Designing a minibinder against Pseudomonas dephospho-CoA kinase

Target, dephospho-CoA kinase from Pseudomonas (possibly one domain of it): MNKEEWIEAALPNYILTNPALLAEISGLSEKDQLDQILWAFEDEAEALNIEPWELALDFSDKSEDEVKALRLAVHQEAAKTLEMDWEEYCALNAVEV

Starting binder: SRIRRVIARLRELAERTVEEIERAPSVDPALKAFLIRQIRKLFGALVDIVEEEEDNPEAIERALEIAREARRVARAAIAQ

Folding the sequences together gives this model.
């Protein structure tokens, strides 16, 4: 699983929903355009109180069941990395099983 | 010009973070002061890195990643 790859895949779909931003950045270099798109995407995730990787899943073609499974897998891996009891992790991070 | 945009982004994130800490409702003032000092120190160092490593795209991307993580940690700290 690669959260950065999900975010990168989401940006083309995201910018299609924000044509005003696309117009504003059209004069910038390709790298500068990517920075602006990514930063706007990150700002939108913050406004929704979610992580950028979570927002990226909403811009994917994946089904709701696939999205739910991927979110769960990310949290399970995080709990394992933190060596935290799964039930305690879910309570602290508001994860629903 | 990318360097200038990155520095502007780092400063924007720092200012946004400091403002959120200042507005935090149930947070001890001493904790607020500590977090603001740490945020300003860290983001100043990140700006210095970006200025010093202008020809190193990997260092610049890492500085932006550190900034995002530091902001996330600070926001979590004031939510407790």
């Amino acid at each position: 699983m690669n959260k950065e790859e999900w975010i990168e895949a989401a940006l083309p779909n995201y910018i299609l929903t924000n044509p005003a931003l696309l117009a504003e950045i059209s004069g910038l270099s390709e790298k500068d355009q990517l920075d602006q798109i990514l930063w706007a995407f990150e700002d939108e995730a913050e406004a929704l109180n979610i992580e950028p990787w979570e927002l990226a899943l909403d811009f994917s073609d994946k089904s709701e069941d696939e999205v739910k499974a991927l979110r769960l897998a990310v949290h399970q891996e995080a709990a394992k990395t933190l060596e935290m009891d799964w039930e305690e992790y879910c309570a602290l991070n508001a994860v629903e099983v | 010009s990318r360097i200038r945009r990155v520095i502007a982004r780092l400063r924007e994130l720092a200012e946004r973070t400091v403002e959120e800490i200042e507005r935090a409702p149930s947070v001890d003032p001493a904790l607020k002061a500590f977090l603001i000092r740490q945020i300003r120190k860290l983001f100043g160092a990140l700006v210095d890195i970006v200025e010093e490593e202008e020809d190193n795209p990997e260092a610049i991307e890492r500085a932006l990643e550190i900034a995002r993580e530091a902001r996330r940690v600070a926001r979590a700290a004031i939510a407790q």

Every structure and outcome here is a prediction, and nothing has been measured.

1. What do R5D in the binder's first helix and E61A and R71Y in its third do together? Result: Predicted affinity falls sharply, and the starting design remains the current lead. The variant has no reliable placement on the target. It gives up salt bridges from E61 to target K31 and from R71 to target E46, and puts an acid near target D32. Any of these could contribute.

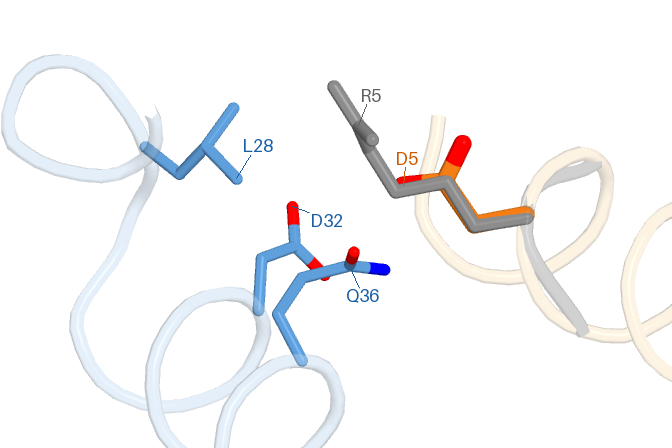
R5D is overlaid on the earlier pose near target L28, D32 and Q36, with the old side chain gray, the new one orange and target residues blue. Each close-up shows one of several predicted models, with close polar atoms joined by dashes; the text counts only contacts that most of the models share.

2. How does the binder fare with the aromatic substitutions R2Y, L64F and R72Y? Result: It is predicted to bind worse, so none is kept. In helix 1, Y2 rests against target K31 and D32 but trades arginine's salt bridge to target D35 for a hydrogen bond, a plausible cost. In helix 3, F64 lies against target W39 as leucine did, while Y72 loses a faint contact with target E51.

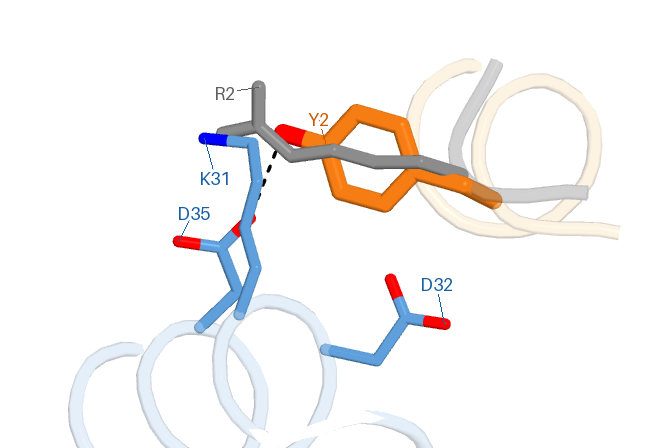
R2Y is shown with target K31, D32 and D35.

3. What follows from R5M in helix 1 with R71M and R75E in helix 3? Result: The modelled interface deteriorates greatly, leaving no dependable pose, and the current lead stands. Methionine cannot replace the salt bridge from R71 to target E46. R75 only grazed target E46 and N49, but glutamate there may be repelled by the acidic patch.

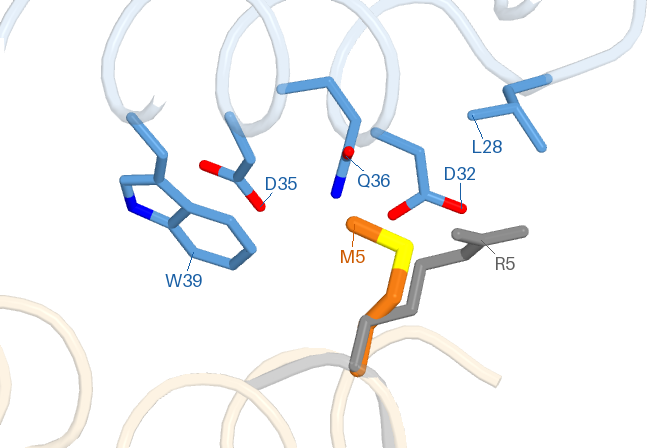
R5M is overlaid on the earlier pose beside target L28, D32, D35, Q36 and W39.

4. What happens when R5A joins A76R and A79S, near the binder's C-terminus? Result: Predicted affinity is essentially unchanged, and the substitutions are not adopted. A5 sits against target W39, where arginine only brushed that residue and its neighbours. Binder positions 76 and 79 make no lasting contact before or after. The arginine at position 5 thus appears dispensable.

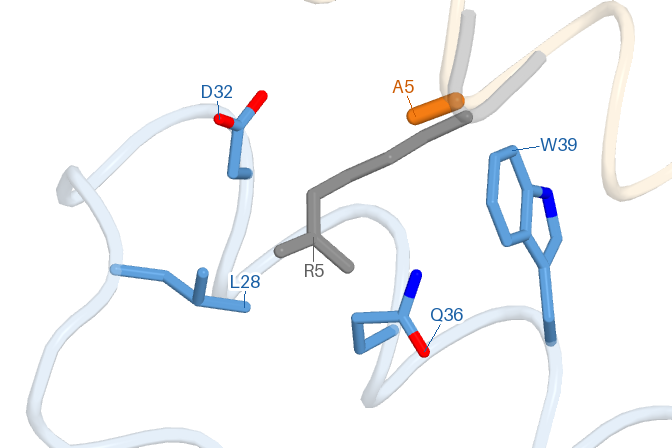
R5A is shown with target L28, D32, Q36 and W39.

5. How do R16N in helix 1 and R68H in helix 3 affect the design? Result: The variant is predicted to bind far worse and is dropped. R16 formed salt bridges with target D43 and E46, and R68 with target E42. The replacements are shorter and largely uncharged, which may explain why no convincing complex emerges, though their effects cannot be separated.

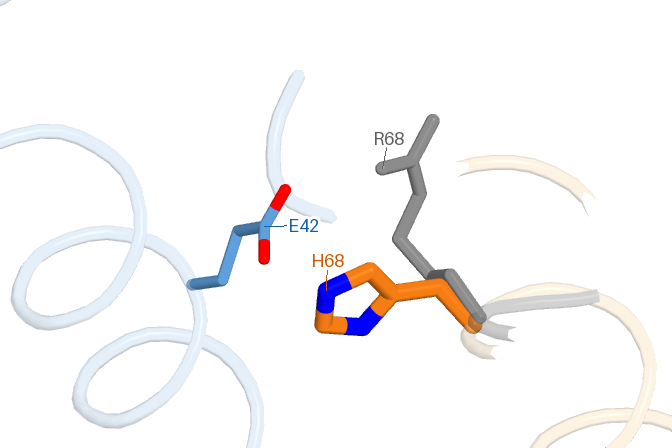
R68H is overlaid on the earlier pose next to target E42.

6. What comes of R2K, R9Q and R16M, all along helix 1? Result: Predicted affinity falls steeply, and the current lead is retained. R9 lay against target W39, hydrogen-bonded to its backbone and paired with target E42 and D43. The variant's placement is uncertain, but neutralizing both R9 and R16 probably removes much of the attraction to this acidic target helix.

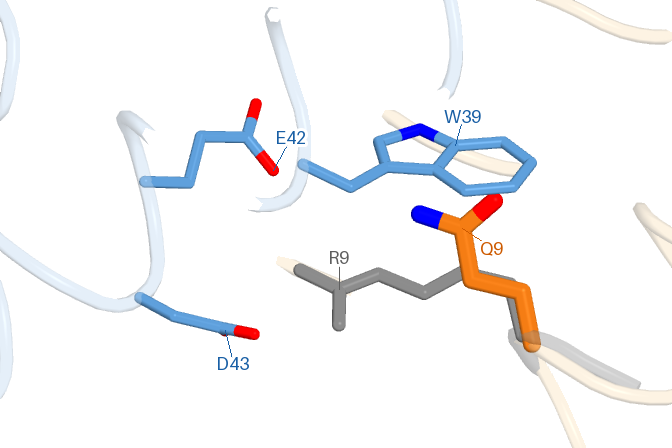
R9Q is overlaid on the earlier pose with target W39, E42 and D43.

7. What if R2K is paired with R9H, leaving binder R16 in place? Result: The modelled interface deteriorates severely, with no trustworthy pose, and the pair is discarded. Histidine is unlikely to match the reach and charge of R9 toward target E42 and D43. Lysine keeps the charge that R2 offered target D35 but changes its geometry, so it may share the blame.

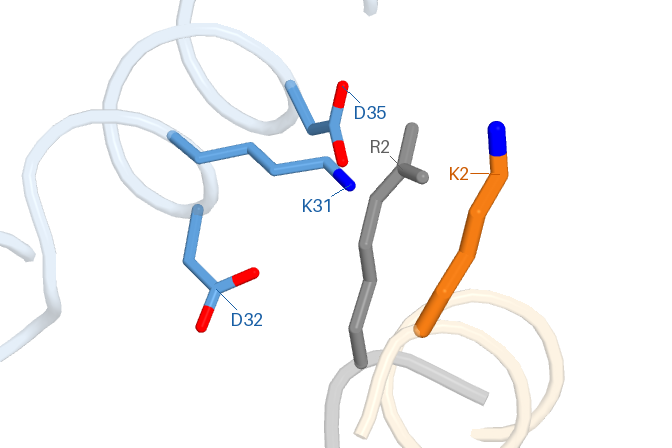
R2K is shown with target K31, D32 and D35.

8. How does the design respond to L64V and R68E in helix 3? Result: It is predicted to bind much worse, and neither is carried forward. Valine may be too short to reach target W39 as L64 did, and E68 would put a negative charge where arginine paired with target E42. Both readings rest on the old contacts, since the variant cannot be placed reliably.

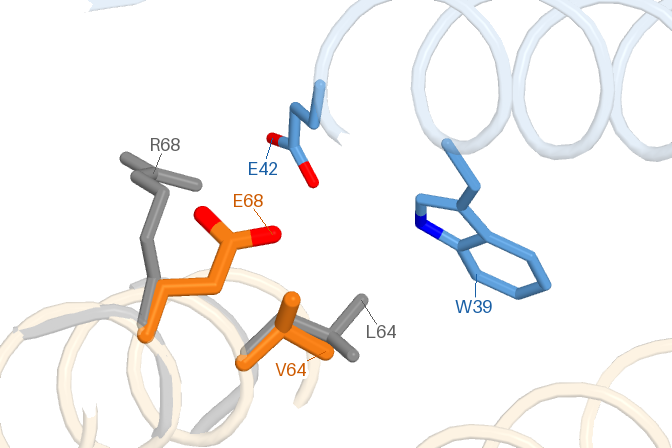
R68E and L64V are overlaid on the earlier pose near target W39 and E42.

9. What is the effect of P57D and E61D, early in helix 3? Result: The modelled interface improves, and this variant becomes the current lead. D57 lightly touches target K31, where proline had no stable contact. D61 loses glutamate's salt bridge to that lysine and stays near target D35, while binder E12 no longer sits close to target D43. Reduced repulsion may help, but the contacts do not clearly explain the gain.

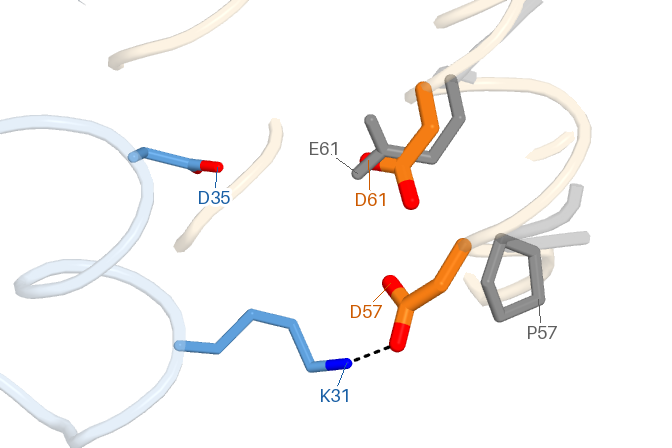
E61D and P57D are shown with target K31 and D35.

10. What do R5L in helix 1, Q38E in helix 2 and A79R in the binder's tail bring? Result: Predicted affinity rises, and all three enter the current lead. R5, which by now paired with target D32, gives way to a leucine nestled against target L28 and D32. E38 has no persistent target contact, R79 just reaches target N49, and R16 loses its bridge to target E46. Leucine's nonpolar packing is a possible cause, but it is not tested alone.

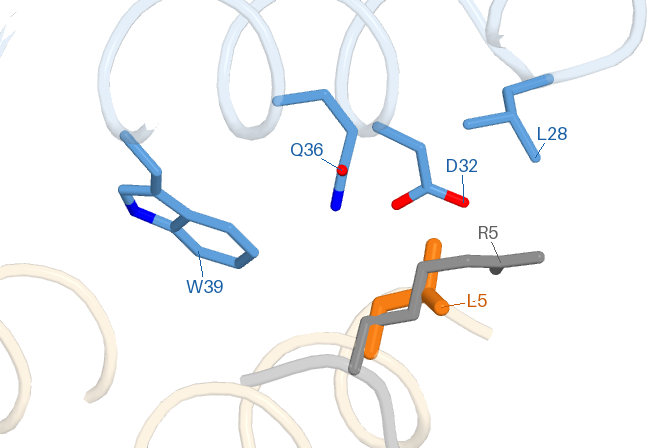
R5L is shown with target L28, D32, Q36 and W39.

11. Where do L5R, V6I and D61R take the design? Result: It is predicted to bind far worse, with no settled pose, so the current lead holds. The leucine against target L28 and D32 is gone, and isoleucine may crowd target W39 where V6 fitted. D61 had no stable contact in the current lead, though arginine there might repel nearby target K31.

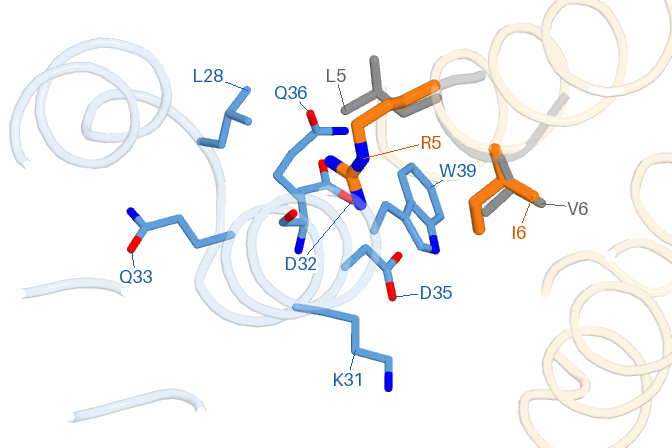
L5R and V6I are overlaid on the earlier pose among target residues including L28, D32 and W39.

12. What happens with D61Y, E65R and A74L, all in helix 3? Result: There is a large fall in predicted affinity, and the variant is set aside. Neither D61 nor A74 consistently touched the target, and E65 lay near target E4, where reversing the binder's charge might seem helpful. The old contacts do not explain the outcome, and the variant offers no reliable pose to inspect.

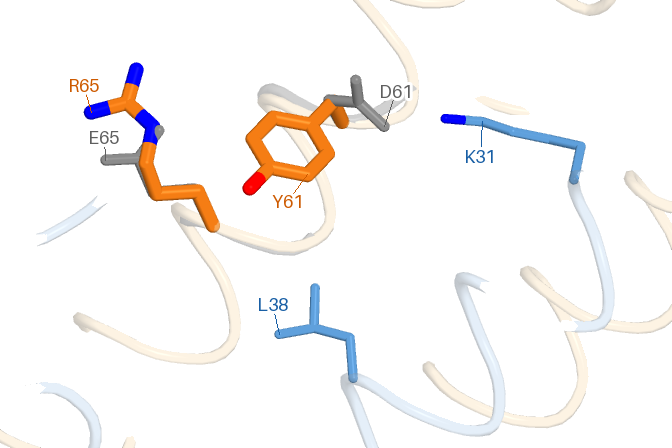
D61Y and E65R are overlaid on the earlier pose with target K31 and L38.

13. How do L5R and V6I fare alongside R9I? Result: The modelled interface deteriorates drastically, and the current lead is unchanged. Isoleucine cannot reproduce R9's salt bridge to target D43 or its hydrogen bond to the backbone of target W39. However, L5R and V6I also appear in round 11, which likewise yields no credible complex, so R9I cannot be singled out.

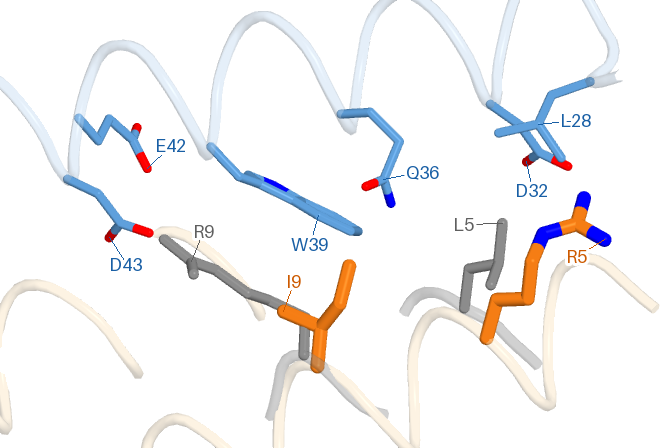
L5R and R9I are overlaid on the earlier pose near target L28, D32, Q36, W39, E42 and D43.

14. What do the aromatic substitutions R2Y and R16F do in helix 1? Result: The binder is predicted to bind much worse and is not kept. Its position becomes uncertain, and it can no longer form the salt bridges from R2 to target D35 or from R16 to target D43. With rounds 2, 5 and 6, this suggests that these positions need positive charge.

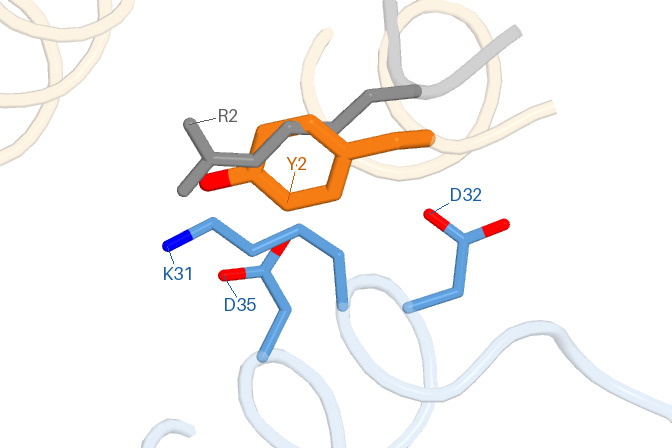
R2Y is overlaid on the earlier pose beside target K31, D32 and D35.

15. What follows from the neighbouring substitutions R72S and V73L in helix 3? Result: Predicted affinity rises, making this the current lead. S72 hydrogen-bonds to target E51, which arginine only skimmed. L73 settles against target A78, T81 and L82, where valine had no lasting contact, and its extra length may suit this largely nonpolar patch. The binder also shifts: L5 moves from target L28 and D32 to target W39, R9 and R16 regain bridges to target E42 and E46 respectively, and R75 stops leaning on target E46. The gain may therefore be spread across the interface.

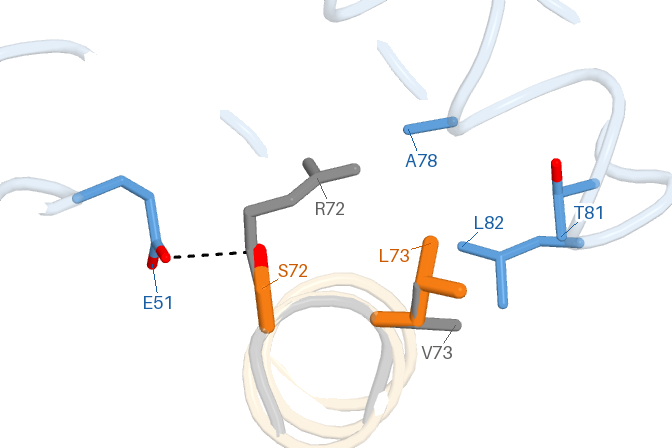
V73L and R72S are shown with target E51, A78, T81 and L82, with the old binder overlaid on the new pose.

16. How do E65R and R71Q in helix 3 combine with R79K in the tail? Result: The modelled interface deteriorates greatly, and the current lead stays. R65 touches target E4 as glutamate did, but gains no salt bridge. Q71 loses the bridge to target E46, and K79 loses the one R79 had formed with target E51. Binder R68 also parts from target E4, I7 and P52. These losses probably outweigh any relief of repulsion.

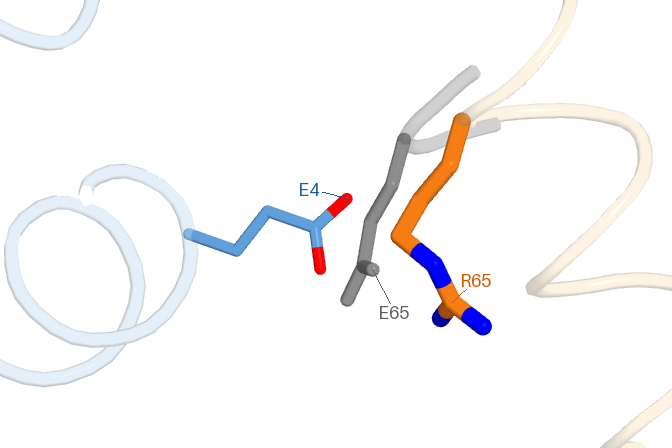
E65R is shown with target E4.

The best design overall comes from round 15 and carries R5L, Q38E, P57D, E61D, R72S, V73L and A79R. It is predicted to bind far better than the start, with a confidently modelled interface.

Final binder: SRIRLVIARLRELAERTVEEIERAPSVDPALKAFLIREIRKLFGALVDIVEEEEDNDEAIDRALEIAREARSLARAAIRQ

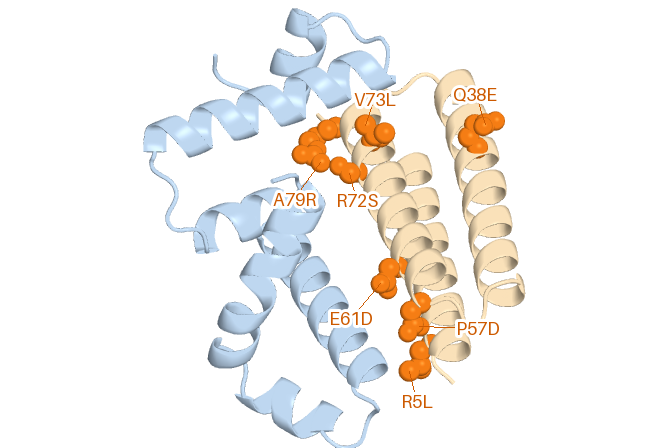
The final complex shows the target in pale blue and the binder in pale orange, with side chains that differ from the start as orange spheres.

Against this target, the predictions favor arginines facing its acidic surface. In helix 1, R2 pairs with target D35, R9 with target E42 and D43, and R16 with target D43 and E46. Further along the binder, R68 pairs with target E4 and E42, R71 with target E46, and R75 and R79 with target E51.

They also favor aliphatic side chains on the nonpolar patches: binder L5, V6 and L64 around target W39, and binder L73 against target A78, T81 and L82. Short polar side chains complete the best model, with S72 at target E51 and D57 and D61 by target K31.

The main thing to avoid appears to be replacing the arginine at binder position 2, 9, 16, 68 or 71 with a neutral or acidic residue, since every variant that does so is predicted to bind worse. More arginine is not automatically helpful, as predicted affinity rises in rounds that remove it from positions 5 and 72 and falls in those that add it at 61 or 65. Because the substitutions always come in groups, each single-position preference remains an inference.